Mutational analysis of a minibinder against caspase recruitment domain-containing protein 14-like

The starting design is a 79-residue minibinder that lays its fifth strand alongside a strand of the target, caspase recruitment domain-containing protein 14-like from Boreoeutheria. All structures and binding effects described here come from computation rather than experiment.

Target sequence: MCFWAENCFTLAPYTLVHPHRPARPRPVLFVPRVVGKILSKKLSLLQGFKQCPAEYLSQEEYVTWSQRGDIIQEGESIGDHHWVTRHAVESLMNTSTHALLDVRLDSVRVLHRMDIFPIIIHVSVNEKTAKRLRKGLQRLGTSEEQLLEAARQEEGELDRVPCLYSSLASDNWSDLDSLLSCVRLAIADEQKKVVWTEQSPC

Starting design: ELTLDDVERRFRDALPENVEISREGAKLKVRSPDSTVSIYFGEDGGVLTAEIETPDSKQLLVEDVDEEMLEALIELVRR

Predicted starting complex, target first:
């Protein structure tokens, strides 16, 4: 008999993990999300990558899909009735495409419940590397300071991500083009690897 | 059935010589630059559990190590 954590939980700091070998191209998400928006525009120009669109759902459709557990996250425009959905993600995966996701890290557990295992690419940024992204940031209407603040916040959430992820150190790339090359190689490499995720409590 | 000798052999066969493999009683420890895998064996010689230590010192536990799981652990260390 398995006891609940609150009643008998005295387990050490160990986290139970389980390996997966997904056959379909894994979706990709980036930390920080601002860098992900810059990279996703460039990656979507390549074969095998597409930005995953948020889908419009009527209120009745939303209730139905939400009850089935098919909603990943609310879309970026609050109140416009667009959601990131299982349907949109799997539509891309089923056509040999890496779905480029713009979602919060707390959506990773939702994706895992759907048997979808995203590749998580962490791009480490600092004041020097933020300057390398200036043009992309300007096109987004985002300052270097806003990027650095978002990065600090999102990096603080990485400790709670229920899987292993890939980190790109700031000295691994010198400009956007070299960053894109590193990211493409990291994605290809991660797609070949066993995916290790936290198991649900028994 | 996976014995300590069999498992050690499989790690040594699959990994470059610069990966450190050590035996500490009923425990096999495999250390690579990116991770450390410890495999614990029972008194009957079968594998009980495995632990993975990440570079940031997180401790991950693997239950029910079977043949498929062992291959996944070997791949993890080979990275």
């Amino acid at each position: 008999m398995c006891f609940w954590a609150e009643n008998c939980f005295t387990l050490a700091p160990y986290t139970l993990v389980h390996p997966h070998r997904p056959a379909r191209p894994r979706p990709v998400l980036f930390v920080p999300r601002v860098v992900g928006k810059i990279l996703s525009k460039k990656l979507s120009l390549l074969q095998g990558f597409k930005q995953c669109p948020a889908e419009y759902l009527s209120q009745e459709e939303y209730v139905t899909w939400s009850q089935r557990g098919d909603i990943i996250q609310e879309g970026e425009s609050i109140g416009d009735h667009h959601w990131v959905t299982r349907h949109a993600v799997e539509s891309l995966m089923n056509t040999s495409t890496h779905a480029l996701l713009d979602v919060r890290l707390d959506s990773v557990r939702v994706l895992h419940r759907m048997d979808i295992f995203p590749i998580i690419i962490h791009v480490s940024v600092n004041e020097k590397t933020a300057k390398r992204l200036r043009k992309g940031l300007q096109r987004l209407g985002t300052s270097e300071e806003q990027l650095l603040e978002a990065a600090r916040q999102e990096e603080g959430e990485l400790d709670r991500v229920p899987c292993l992820y890939s980190s790109l150190a700031s000295d691994n790339w010198s400009d956007l083009d070299s960053l894109l090359s590193c990211v493409r190689l990291a994605i290809a490499d991660e797609q070949k690897k066993v995916v290790w995720t936290e198991q649900s409590p028994c | 059935e996976l014995t300590l000798d069999d498992v050690e052999r499989r790690f040594r066969d699959a990994l470059p010589e610069n990966v450190e493999i050590s035996r500490e009683g009923a425990k096999l420890k495999v250390r690579s630059p990116d991770s450390t895998v410890s495999i614990y064996f029972g008194e009957d010689g079968g594998v009980l559990t495995a632990e993975i230590e990440t570079p940031d010192s997180k401790q991950l536990l693997v239950e029910d190590v079977d043949e498929e799981m062992l291959e996944a652990l070997i791949e993890l260390v080979r990275r």

Binder Gln59 and Leu61 form backbone hydrogen bonds with the target strand at Thr15 and Val17. Binder Ile52 and Val62, with Met69, Ala72 and Leu73 from helix 2, gather around target Trp196. Binder Glu75 and Arg79 form salt bridges with target Arg21 and Glu190, respectively. Each step is compared with the working design, initially this one.

1. I52V, E63N and E75V together are predicted to destabilize the complex greatly. The original side chains meet target Trp196, Leu16 and Arg21, respectively. Shortening two and removing the charge of the third may weaken several anchors at once, but the variant cannot be placed reliably.

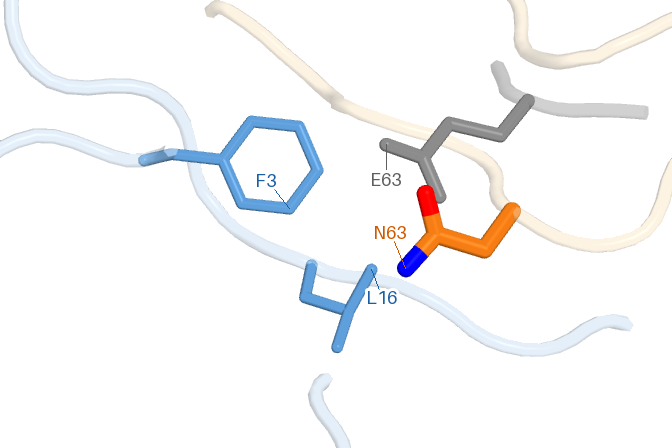
E63N near target Phe3 and Leu16, with the old side chain gray, the new one orange and target residues blue. Here and below, any dashes link polar atoms that lie close in one sampled model; the text goes by what most predictions agree on, which may be fewer bonds.

2. With E75G alone, the modelled interface deteriorates. Glycine cannot keep the salt bridge to target Arg21 and tends to loosen helices. Either effect could be responsible, as no dependable binding geometry emerges.

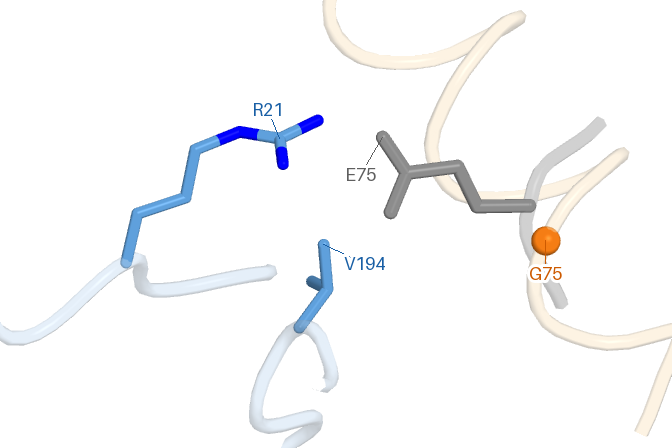
E75G beside target Arg21 and Val194.

3. The combination Q59N, L73F and L76Y is strongly disfavored by the calculation. Binder Gln59 originally rests on target Tyr14, and both leucines lie by target Trp196. Two new rings on helix 2 might crowd that tryptophan, although the variant's placement is uncertain.

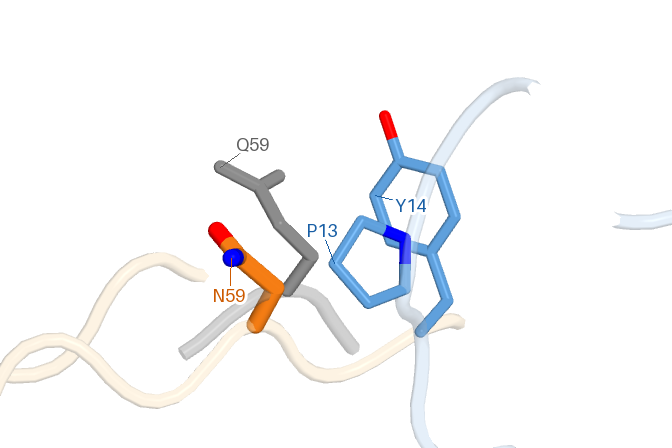
Q59N with target Pro13 and Tyr14.

4. After I52G, E63S and A72F, the modelled interface deteriorates sharply. Glycine removes a strand 4 side chain that touches target Trp196, and serine shortens a loop residue touching target Leu16. Phenylalanine may not fit where binder Ala72 nestles against target Pro19, Val194 and Trp196. No trustworthy arrangement is available to test these ideas.

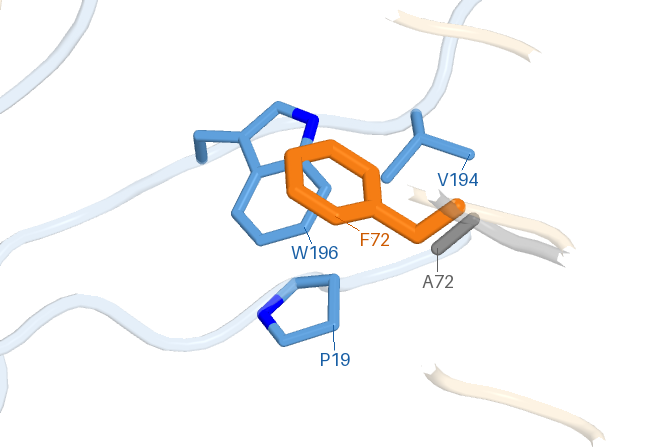
A72F, laid onto the earlier design's pose, with target Pro19, Val194 and Trp196.

5. Q59M leaves the predicted stability essentially unchanged and is not retained. Like glutamine, methionine lies against target Tyr14 and keeps the backbone bond to target Thr15, suggesting that the side-chain amide is dispensable.

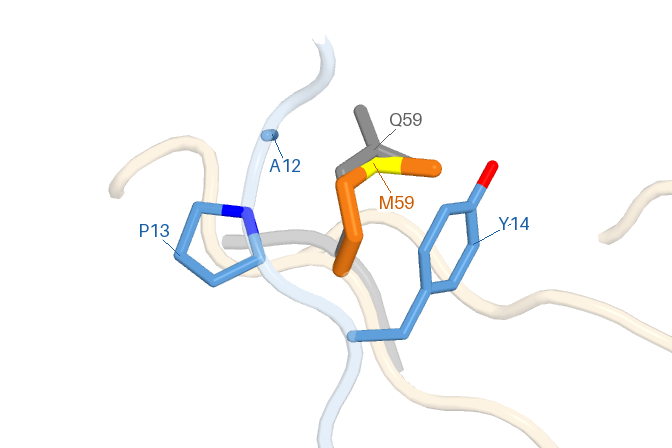
Q59M near target Ala12, Pro13 and Tyr14.

6. R79N is predicted to stabilize the complex and enters the working design. The binder's terminal arginine pairs with target Glu190 but also presses against the positively charged target Lys193. Asparagine only grazes that lysine, while binder Glu75 gains contact with target Val194. Relief of repulsion plausibly outweighs the lost salt bridge.

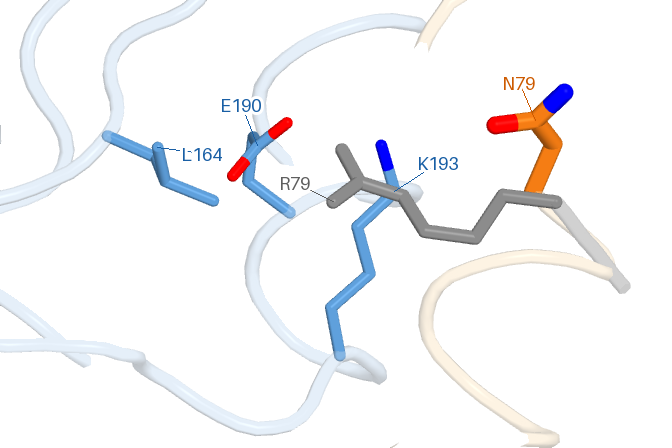
R79N with target Leu164, Glu190 and Lys193.

7. E51R, E53D and L76T are favored by the calculation, and all are carried forward. On binder strand 4, Arg51 still leans on target Tyr14 without glutamate's hydrogen bond, and Asp53 brushes the same residue. Binder Thr76 replaces a marginal leucine contact with a hydrogen bond to target Trp196. Binder Thr54, Asp56 and Lys58 gain contacts with target Leu164, Tyr165 and Val161, respectively, and the like-charge approach of binder Asp56 to target Asp159 disappears. No single mutation can be credited.

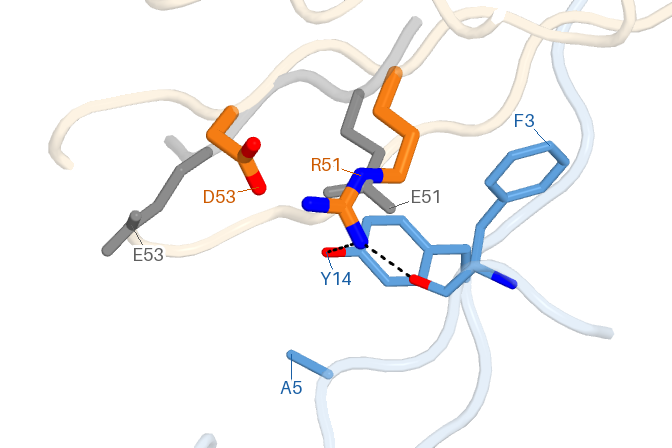
E51R and E53D near target Phe3, Ala5 and Tyr14.

8. Y40I, K58Q and V62E are predicted to destabilize the complex severely. Binder position 58 abandons target Val161 and Cys163 to Tyr165 for Tyr14, while binder position 62 leaves target Trp196 to hydrogen-bond with His18. Position 40 makes no lasting contact either way. The binder shifts, with its Leu60 replacing Gln59 opposite target Thr15, so the original side chains may help hold the strands in register.

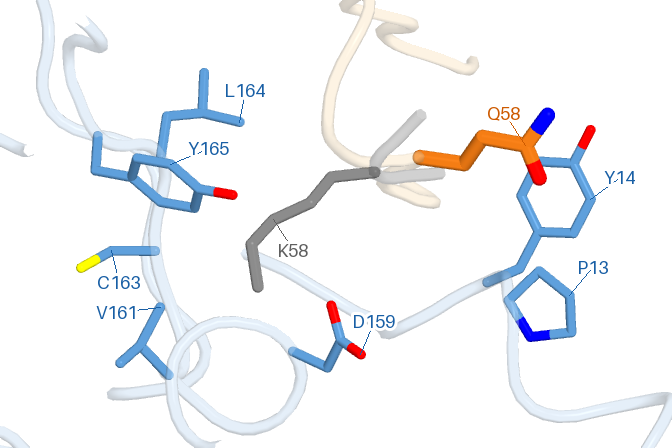
K58Q with target Tyr14, Asp159, Val161, Cys163, Leu164 and Tyr165.

9. With Q59D, L61M and T76F, the modelled interface deteriorates. Strand pairing survives, but binder Phe76 can only rest against target Trp196, losing threonine's hydrogen bond. The binder also moves and gives up contacts with target Leu164 and Tyr165. Either loss could contribute.

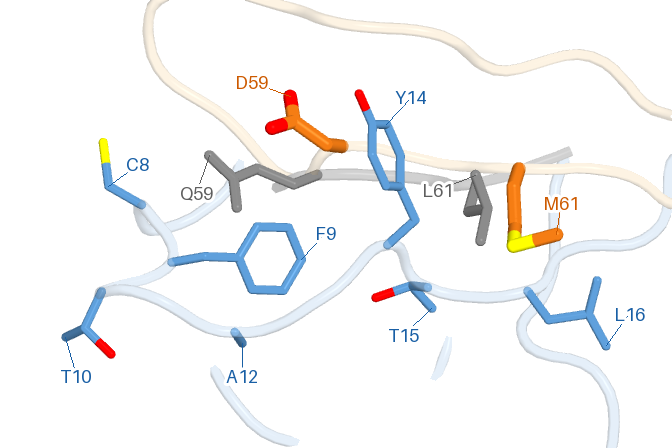
L61M and Q59D near target Ala12, Tyr14, Thr15 and Leu16.

10. Q59D, L61V and E63D are disfavored by the calculation. The backbone bonds persist, and binder Val61 touches target Tyr14 and Leu16, but the shorter Asp63 scarcely reaches that leucine. Thinner packing may be the cause, or the negative charge at binder position 59, shared with step 9.

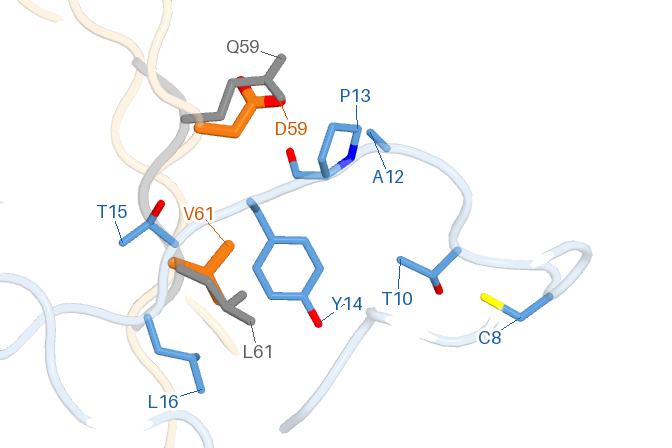
L61V and Q59D alongside target Tyr14, Thr15 and Leu16.

11. Introducing K58L, L61F and E63Q is predicted to destabilize the complex markedly. Binder Leu58 retains only target Leu164, losing Cys163, Tyr165 and the hydrogen bond to the Val161 backbone. Binder Phe61 preserves strand pairing, while Gln63 merely skims target Leu16. As in step 8, loss of the lysine is a plausible but unisolated cause.

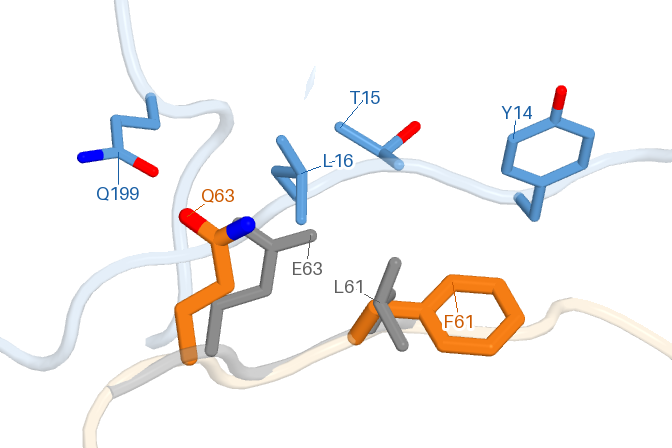
L61F and E63Q with target Tyr14, Leu16 and Gln199.

12. T49Y, L61Y and E75W are jointly disfavored by the calculation. Binder Tyr49 finds no steady partner, and Tyr61 trades target Leu16 for Tyr14. Binder Trp75 exchanges the salt bridge to target Arg21 for a hydrogen bond to the target Lys192 backbone. The new contacts apparently fail to offset these losses and reduced packing at target Leu164 and Tyr165.

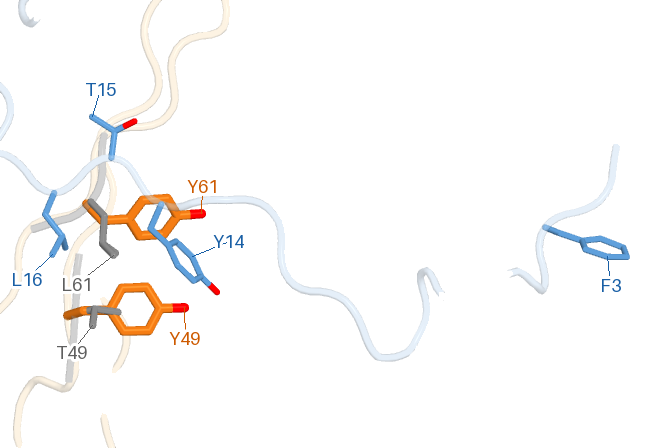
L61Y and T49Y near target Phe3, Tyr14 and Leu16.

13. L60P is predicted to destabilize the complex. Proline keeps the contact with target Val17 but not Leu164, and binder Lys58 slips away from target Leu164 and Tyr165. With its constrained ring and missing backbone amide hydrogen, proline probably also suits strand 5 poorly.

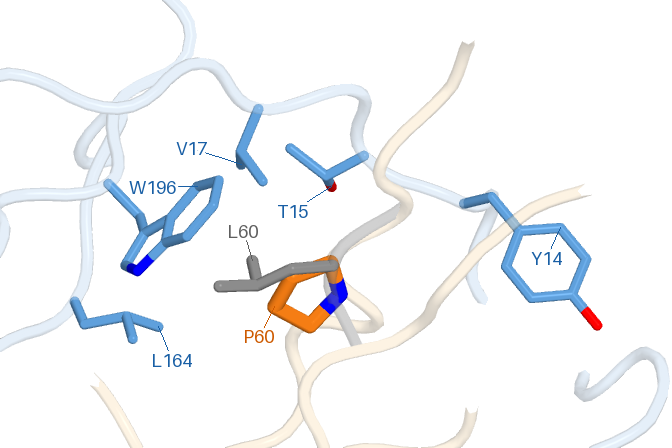
L60P with target Val17, Leu164 and Trp196.

14. With D53H, L60I and E75I, the modelled interface deteriorates substantially. Binder His53 loses a faint contact with target Tyr14, whereas Ile60 keeps leucine's partners and adds target Trp196. Binder Ile75 still touches target Val194 but cannot pair with Arg21. That missing salt bridge is the clearest loss, though it may not explain so large a decline.

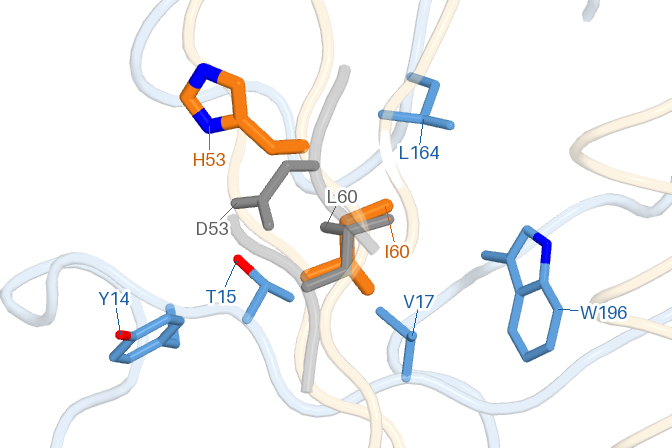
L60I and D53H with target Tyr14, Val17, Leu164 and Trp196.

15. Q59K is favored by the calculation and joins the working design. Lysine preserves the contacts with target Tyr14 and Thr15 and extends to Ala12. Binder Ala72 regains target Val194, although binder contacts with target Val161 and Tyr165 are lost. Since methionine made no clear difference here, lysine's charge or extra reach may matter.

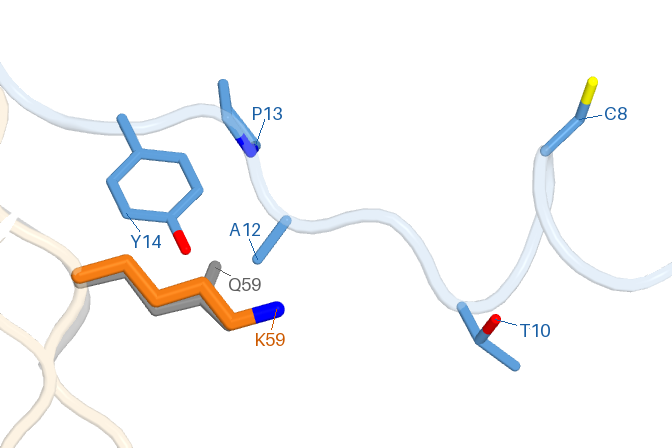
Q59K near target Ala12, Pro13 and Tyr14.

16. With S35Y, P55K and D56Q, the modelled interface improves, and all are kept. Unlike the aspartate it replaces, binder Gln56 lies against target Leu164 and Tyr165 and hydrogen-bonds to the latter's backbone. Binder Lys58 now bonds to the backbone of target Asp159 and Val161 and touches Cys163. Binder Tyr35 only grazes target Leu164 and Lys193, and binder Lys55 has no steady partner. The contacts point to glutamine in this loop, but its effect is not isolated.

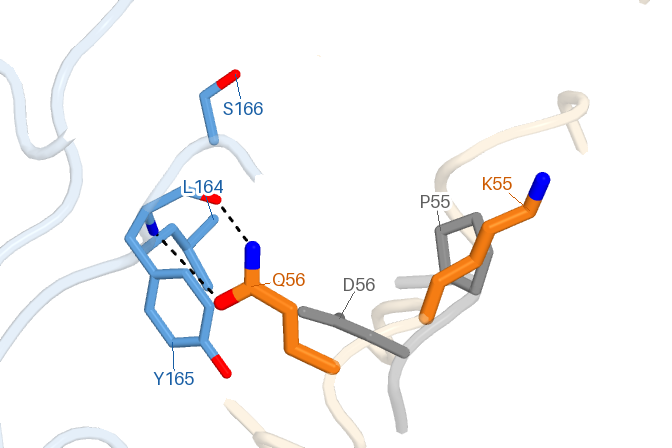
D56Q and P55K with target Leu164, Tyr165 and Ser166.

The best design overall carries S35Y, E51R, E53D, P55K, D56Q, Q59K, L76T and R79N. It is strongly favored over the start, and its interface is predicted with confidence.

Final design: ELTLDDVERRFRDALPENVEISREGAKLKVRSPDYTVSIYFGEDGGVLTARIDTKQSKKLLVEDVDEEMLEALIETVRN

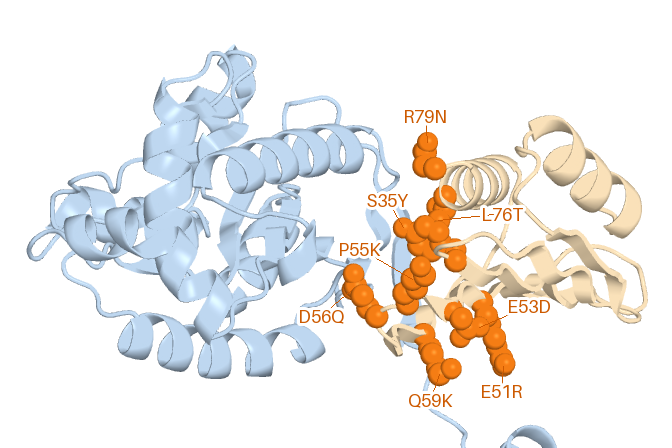
The final complex, with the target pale blue, the binder pale orange and side chains that differ from the start as orange spheres.

The predictions favor a binder strand that pairs with target Thr15 and Val17 through positions 59 and 61, with leucines at 60 and 61. Lysine does best among the residues tried at 59, and binder Arg51 and Asp53 join it against target Tyr14. Around target Trp196, the favored design offers nonpolar side chains at 52, 62, 69 and 73, a small alanine at 72 and a hydrogen-bonding threonine at 76. Long hydrogen-bond donors, binder Gln56 and Lys58, engage the target backbone between Asp159 and Tyr165. Glutamate is preferred at 75, opposite target Arg21, and neutral asparagine over arginine at 79, near target Lys193.

The calculations argue directly against proline at binder position 60 and glycine at 75. On the weaker evidence of combined mutations, they also discourage replacing binder Ile52, Lys58, Leu61 or Glu63, placing an acid at 59 or 62, and adding aromatic bulk to the target-facing side of helix 2.